# Substitutions in a minibinder against a bacterial YdhG-like domain-containing protein

Target, the YdhG-like domain-containing protein: MYEPKTKPTAVSVESYLAAIESDERRADCEALTAMMSKIAGAPARMWGTSIVGFGSYHYKYDSGHEGDACEVGFSSRKGDISIYLMPGYDEPQVQELLAQLGKHRTGKACLYVKRLRDVQVPVLESLVQHSVNEVRRRYPGH

Starting binder, 85 residues: SLLEILEEKGPLTEKEFFKYLELLEKEFKKAMKKAKSKKERRKAYKEYRKVHDKLADFEKQMGKGLPHAAYIEELFDEAEDADAD

The predicted pose of the binder on its target:
């Protein structure tokens, strides 16, 4: 049986952020931490080795697989910041916001931005809020 | 290959999805250990990134959110950091 490997850890978010060598990248990640903590109403926690996650929900598949995941989060990657939004990126409402966001890329599972100054921060906040709202709609009781 | 299998399959069952998640991790880690050059490591990265993308599409289609996509991204982040060294 597959066991999920993305779990909250005891690793300090402060230590993770302090280890970011680029002052600009660290400042962007600190701003994301404040933004996501405020929107999720939850403190930052490390999930795995590199994901700063906010909030949590419990999922259960019909197969019996279950576990916890963060409601939103981000990771400082080598070339960019990965932002994890739960509903995905092809929903019409999300696509409208992405069209207004500014410079970004999307993959199947994440939004990639190089710098927060490249995007419209209020639009990013709307994307984060939408993801939190959608997770809580799908997984009520958190 | 795992990519060829996934390209030929239609919708996965939940059981198949979790089976292929486990295989992705095992095969990617094995390929990275066997690679002898940056070129071989990038080839493995590109191949298994495509596998990840297929599994992420399927997880989204199941309507349960993307709880495993973040784990898979962490796996690839570790590989990118190793290449930077």
């Amino acid at each position: 049986m597959y066991e999920p490997k993305t779990k909250p850890t005891a690793v300090s978010v402060e230590s993770y952020l302090a280890a970011i060598e680029s002052d600009e990248r660290r400042a962007d990640c600190e701003a994301l931490t404040a933004m996501m903590s405020k929107i999720a109403g939850a403190p930052a926690r490390m999930w795995g080795t590199s994901i700063v996650g906010f909030g949590s929900y419990h999922y259960k598949y019909d197969s019996g697989h279950e576990g916890d995941a963060c409601e939103v989060g981000f990771s400082s990657r080598k070339g960019d910041i990965s932002i994890y939004l739960m509903p995905g990126y092809d929903e019409p409402q999300v696509q409208e916001l992405l069209a207004q966001l500014g410079k970004h890329r999307t993959g199947k599972a994440c939004l990639y931005v190089k710098r927060l100054r490249d995007v419209q921060v209020p639009v990013l906040e709307s994307l984060v809020q939408h993801s939190v709202n959608e997770v809580r709609r799908r997984y009520p009781g958190h | 290959s795992l990519l060829e299998i996934l390209e030929e399959k239609g919708p996965l069952t939940e059981k198949e999805f979790f089976k292929y998640l486990e295989l992705l991790e095992k095969e990617f880690k094995k390929a990275m250990k066997k690679a002898k050059s940056k070129k071989e490591r990038r080839k493995a990265y590109k191949e298994y990134r495509k596998v990840h993308d297929k599994l992420a599409d399927f997880e989204k289609q199941m309507g349960k959110g993307l709880p495993h996509a973040a784990y898979i991204e962490e796996l690839f982040d570790e590989a990118e950091d190793a290449d930077a060294d």

The site combined aromatic target residues (Y2, Y59, Y61, Y84 and Y112), mostly on strands, with basic loop residues (K5, R77, K78 and K108). The binder's helix 2 lay against target Y2 and Y61, helix 3 met target K108, and helix 4 ran across the strands toward target R77.

All structures and outcomes here were computed rather than measured, so every statement about binding is a prediction from a modeled interface. Each trial altered the parent, meaning the best design up to that point.

## Trial 1: D57->G and H68->Q

Binder D57, in helix 3, formed a salt bridge with target K108, while H68, in helix 4, rested against target Y2 and Y59. The variant ranked level with the parent and was not kept. G57 lost the bridge and Q68 hydrogen-bonded to both tyrosines, so the effects may have been small or offsetting.

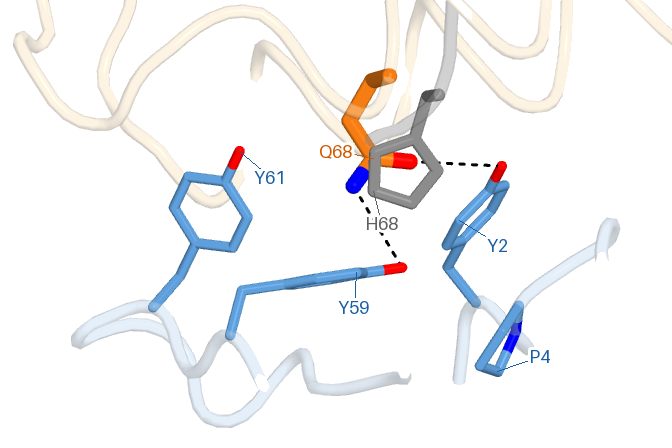
H68->Q near target Y2, Y59 and Y61, with the old side chain gray, the new one orange and target residues blue. Each close-up shows one of several predicted models, with close polar atoms joined by dashes; the discussion ignores those that don't recur across predictions.

## Trial 2: A70->I and E80->Y

In binder helix 4, A70 touched target Y84, and E80 grazed target R77 and K78. This pair ranked far better and became the parent. I70 reached target M86 as well as Y84, whereas Y80 made no lasting contact. Fuller hydrophobic packing by isoleucine is the likely explanation, although neither substitution was tested alone.

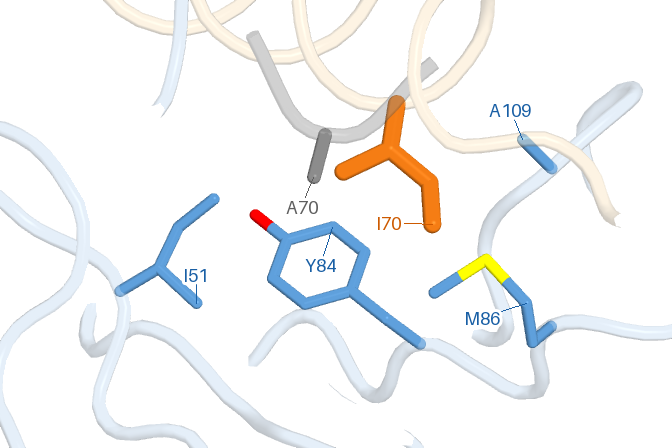
A70->I near target I51, Y84, M86 and A109.

## Trial 3: A56->S and E78->W

Binder A56, in helix 3, sat against target K108, and E78, in helix 4, brushed target T49 and R77. The substitutions were predicted to impair binding and were dropped. S56 still met the lysine, but W78 found no steady partner. Serine's weaker helix preference or an exposed tryptophan may have been the cost.

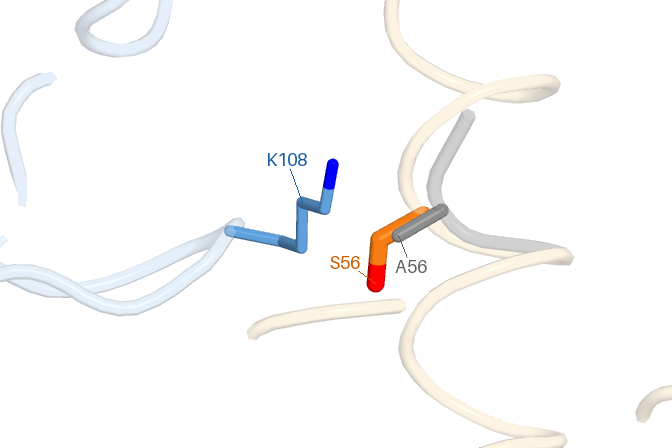
A56->S beside target K108.

## Trial 4: D53->Y and L66->Q

Binder D53, in helix 3, contacted target K108, and loop residue L66 shared a backbone hydrogen bond with target M86. The design ranked worse, so the parent stayed. Both contacts survived, and Q66 added hydrogen bonds to the backbone of target L85 and A109. These may not have repaid the cost of removing an amide from water.

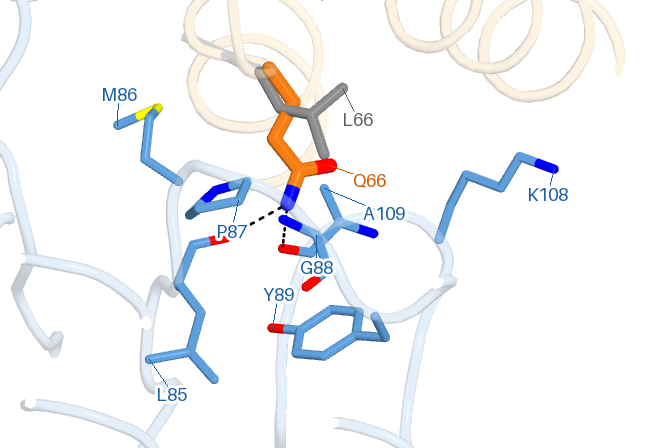
L66->Q near target L85, M86 and A109.

## Trial 5: P67->G and A84->D

Binder P67, at the start of helix 4, nestled against target Y59 and A69, while A84, in the tail, touched target K78. Predicted binding was impaired, and the pair was discarded. D84 formed a salt bridge with that lysine, but binder D85 lost its own. G67 made only glancing contact, probably giving up both proline's packing and its rigidity.

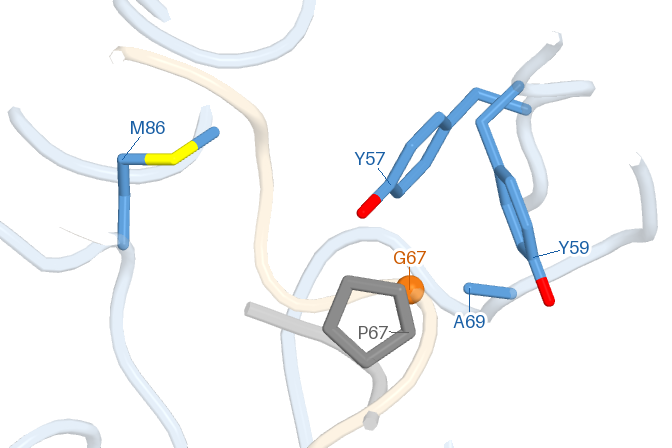
P67->G near target Y57, Y59 and A69.

## Trial 6: G63->Y and E73->G

Binder loop residue G63 skimmed target R138 and Y139. In helix 4, E73 touched target C110 and hydrogen-bonded to target Y112. The result ranked worse and was set aside. Y63 leaned on target Y61, but G73 lost both contacts. Either that loss or strain from replacing the loop glycine could have been responsible.

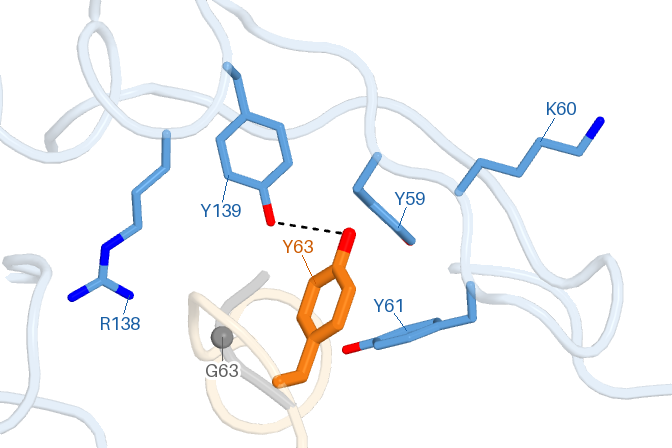
G63->Y near target Y61, R138 and Y139.

## Trial 7: D57->A and G63->S

Binder D57 was paired with target K108, and G63 lay at the edge of target R138 and Y139. The variant ranked far worse, leaving the parent in place. A57 lost the salt bridge, binder S63 made little contact, and binder K64 lost its backbone hydrogen bond to target Y57. Since trial 1 had tolerated losing the bridge, a disturbed loop seems the likelier cause.

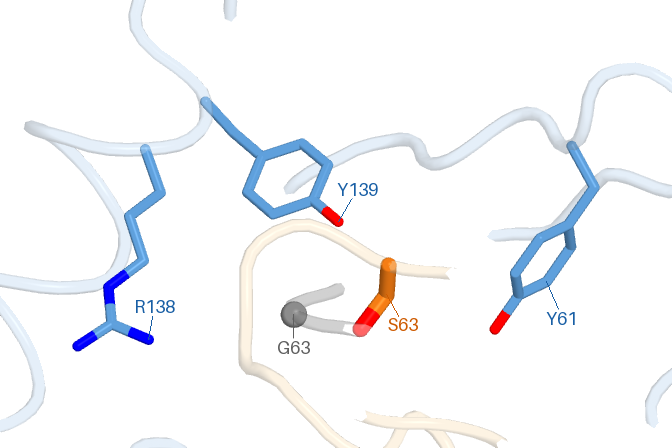
G63->S near target Y61, R138 and Y139.

## Trial 8: E14->L and G63->V

Binder E14, in helix 2, touched target Y61 and hydrogen-bonded to the backbone of target D62 and S63; binder G63 made only faint contact. The pair was predicted to impair binding greatly and was rejected. Both new side chains met target Y61, but the glutamate's hydrogen bonds vanished, as did the bond from binder K64 to target Y57. Hydrophobic contact apparently could not replace them.

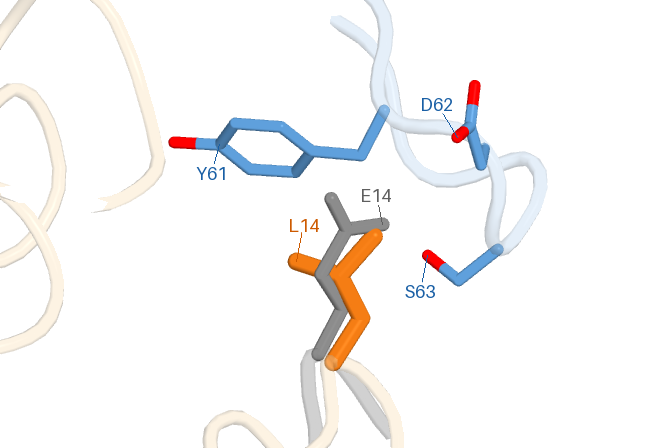
E14->L near target Y61, D62 and S63.

## Trial 9: Y71->D and E74->V

In binder helix 4, Y71 lay against target K5, while E74 touched target I51 and hydrogen-bonded to target S50. The design ranked better, and both substitutions were carried forward. D71 hydrogen-bonded to target Y2 and T6 and to the backbone of K5 and T6, while V74 retained target I51. A short carboxylate probably suited this loop's hydrogen-bond donors, and valine the nonpolar isoleucine.

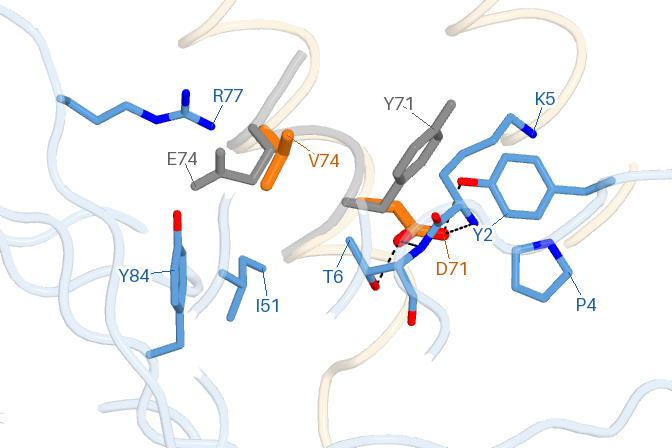
Y71->D and E74->V near target Y2, K5, T6 and I51.

## Trial 10: V74->E and A84->E

Binder V74 rested on target I51, and A84 scarcely reached target K78. With two glutamates, the design ranked worse and was not retained. E74 hydrogen-bonded to target T49 and S50, and E84 lay along the lysine. Partly burying a charge beside target I51 may have outweighed those gains, though the tail could also have contributed.

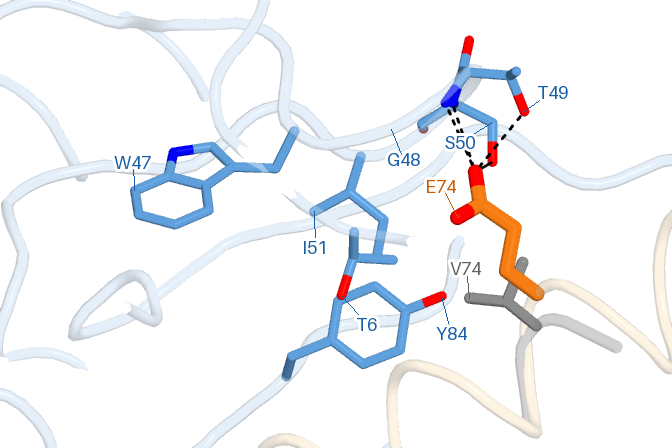
V74->E near target T6, T49, S50 and I51.

## Trial 11: D85->E

The binder's last residue, D85, formed a salt bridge with target K78. Lengthening it left predicted binding essentially unchanged, and the parent stood. E85 made the same bridge, suggesting that the chain end could accommodate either acid.

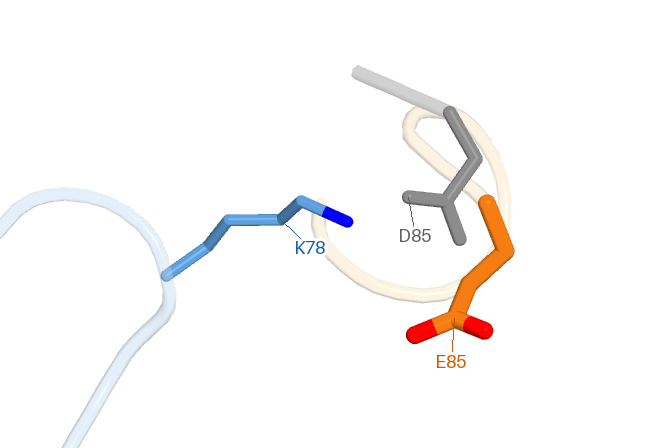
D85->E beside target K78.

## Trial 12: F18->M and D85->A

Binder F18, in helix 2, pressed against target Y61 and H65, and D85 paired with target K78. The ranking hardly moved, and neither substitution was adopted. M18 kept both contacts and added target M1 and Y2, while A85 lost the salt bridge. That bridge was perhaps dispensable, unless methionine compensated for it.

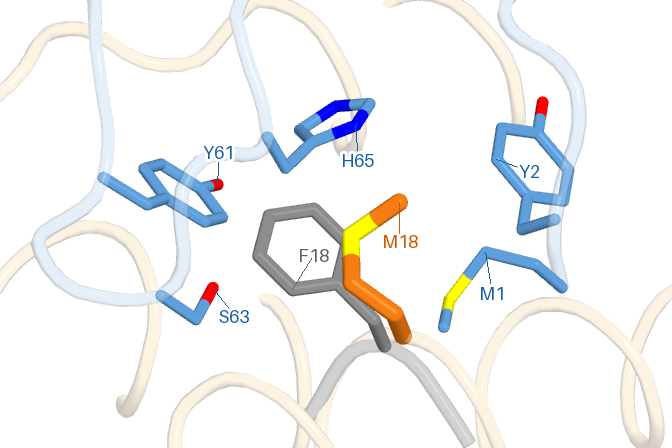
F18->M near target M1, Y2, Y61 and H65.

## Trial 13: P11->E and D71->F

Binder loop residue P11 had no stable target contact, whereas D71 hydrogen-bonded to target Y2, K5 and T6. This combination was predicted to impair binding and was dropped. E11 remained unengaged, and F71 touched target K5 and T6 without hydrogen bonds. Losing the polar network probably mattered, consistent with trial 9, although removing proline may also have hurt.

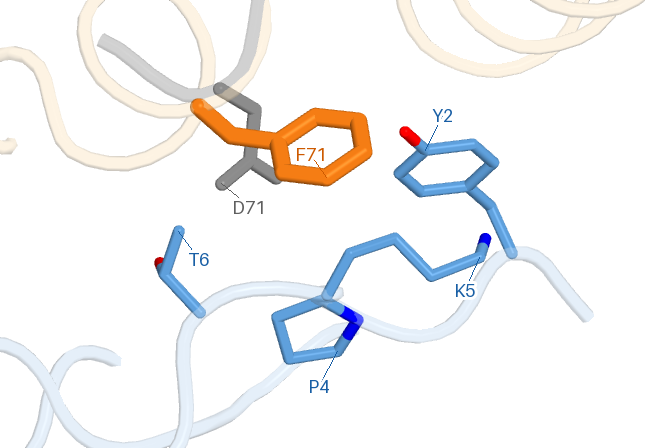
D71->F near target Y2, P4, K5 and T6.

## Trial 14: F18->Y and E59->D

Binder F18 contacted target Y61 and H65, and E59, in helix 3, lightly touched the same tyrosine. The variant ranked far worse and went no further. Y18 kept its neighbors and added target Y2, while D59 stayed marginal. Binder M62 lost target Y61, and binder K64 its bond to target Y57, but the contacts do not clearly explain so large a drop.

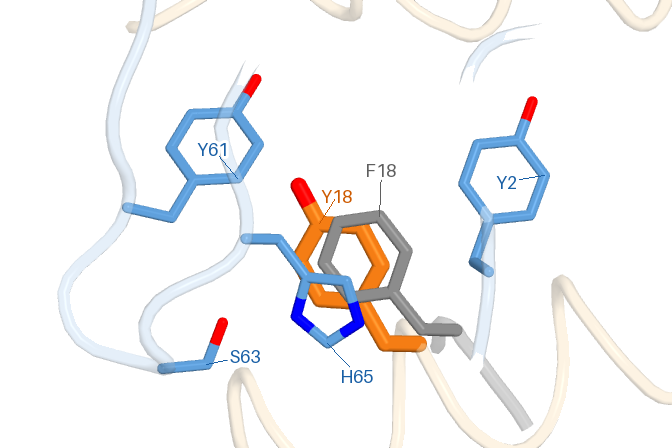
F18->Y near target Y2, Y61 and H65.

## Trial 15: E73->Q

Binder E73 sat against target C110 and hydrogen-bonded to target Y112. This single substitution was predicted to improve binding and entered the parent. Q73 preserved both contacts and added target A109. Elsewhere, binder E25 and I72 gained target Y2, and binder L66 gained target M86. A neutral amide likely kept the hydrogen bond at a lower cost of burial.

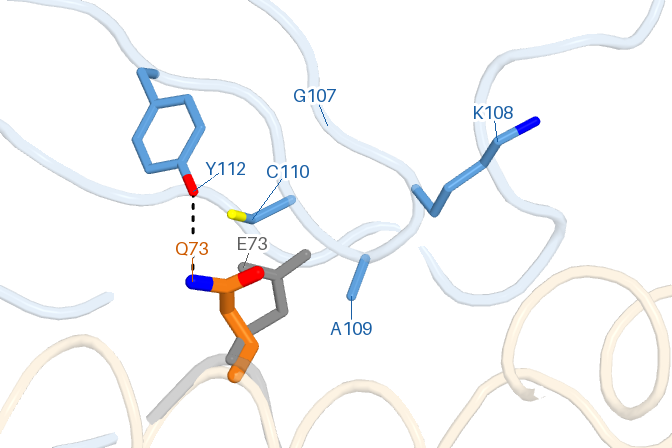
E73->Q near target A109, C110 and Y112.

## Trial 16: L21->A and A44->V

Binder L21, in helix 2, leaned on target Y2, while A44, in helix 3, had no regular target partner. The pair ranked far worse and was discarded. Neither new residue held a contact, and binder E22 and E25 also lost their packing against target Y2. Leucine may have helped seat that ring.

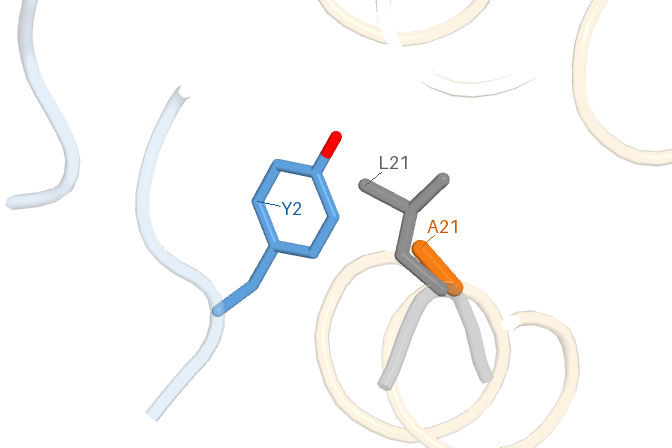
L21->A beside target Y2.

## Trial 17: L21->A

Binder L21, the neighbor of target Y2, was now shortened alone. Predicted binding was again greatly impaired, so leucine stayed. A21 still touched the tyrosine in this model, but binder E25 no longer did. This substitution was therefore sufficient for a large loss, probably because a methyl group covers much less of an aromatic ring.

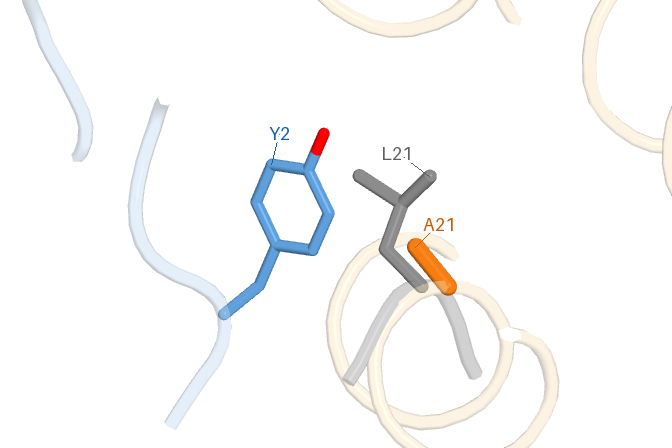
L21->A with target Y2.

## Trial 18: L21->A and I72->L

Binder L21 and I72 met target Y2 from helices 2 and 4, respectively. The design ranked far worse than the parent, which was retained. A21 and L72 both touched the ring, but reshaping position 72 apparently could not restore the bulk missing at position 21.

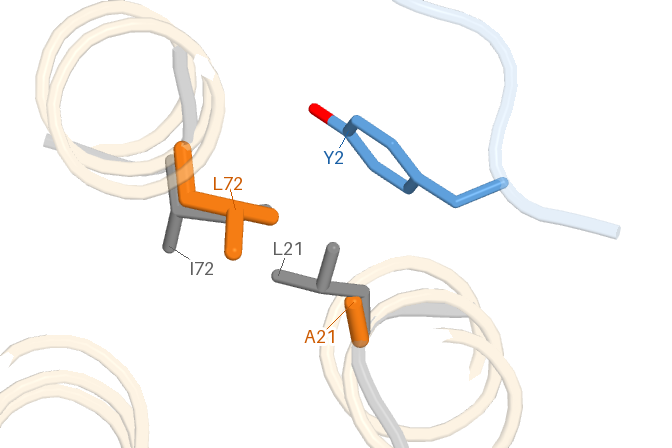
L21->A and I72->L beside target Y2.

## Trial 19: K43->A and D77->E

Binder K43, in helix 3, made no persistent target contact, and D77, in helix 4, lay against target R77. The variant ranked about the same and was not adopted. A43 stayed out of contact, while E77 gained a salt bridge with target R77 and hydrogen bonds to target S82 and Y84. Desolvating and ordering the longer side chain may have canceled those gains.

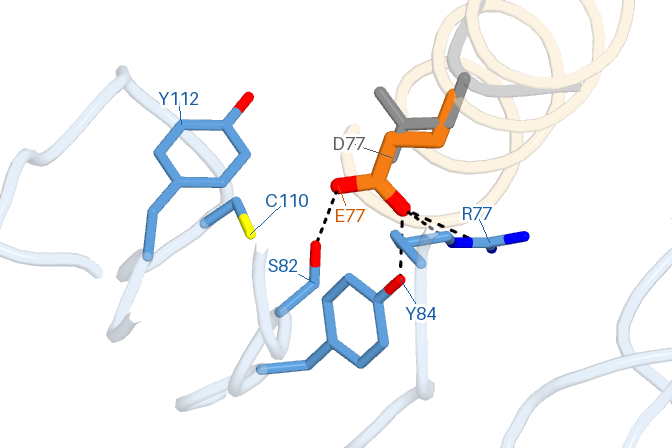
D77->E near target R77, S82 and Y84.

## The final design

The best design came from trial 15 and ranked far better than the start, with a confidently predicted interface. It carried A70->I, Y71->D, E73->Q, E74->V and E80->Y.

Final binder: SLLEILEEKGPLTEKEFFKYLELLEKEFKKAMKKAKSKKERRKAYKEYRKVHDKLADFEKQMGKGLPHAIDIQVLFDEAYDADAD

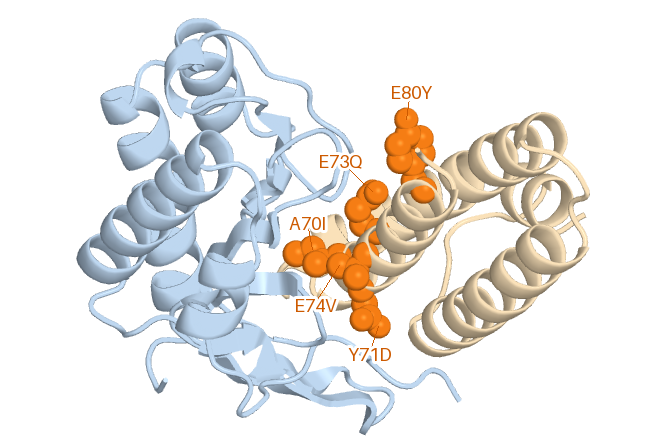
The final complex, with the target pale blue, the binder pale orange and side chains that differ from the start as orange spheres.

## What this target wants from a binder

The predictions favored a helix 4 that mixed nonpolar packing with well-placed hydrogen bonds: isoleucine at 70 against target Y84 and M86, aspartate at 71 for the target's N-terminal loop, neutral glutamine at 73 beside target Y112, and valine at 74 against target I51. In helix 2, they favored leucine's bulk at 21 against target Y2. Of these preferences, only those at 21 and 73 were isolated by single substitutions.

Paired substitutions more tentatively supported keeping binder E14 for its hydrogen bonds, G63 and P67 for loop shape and packing, and a nonpolar residue at 18. The predictions argued against alanine at 21, an aromatic ring at 71 and glutamate at 73 or 74. Extra polar contacts at binder positions 66, 77 and 84 came with no predicted gain in the pairs tried.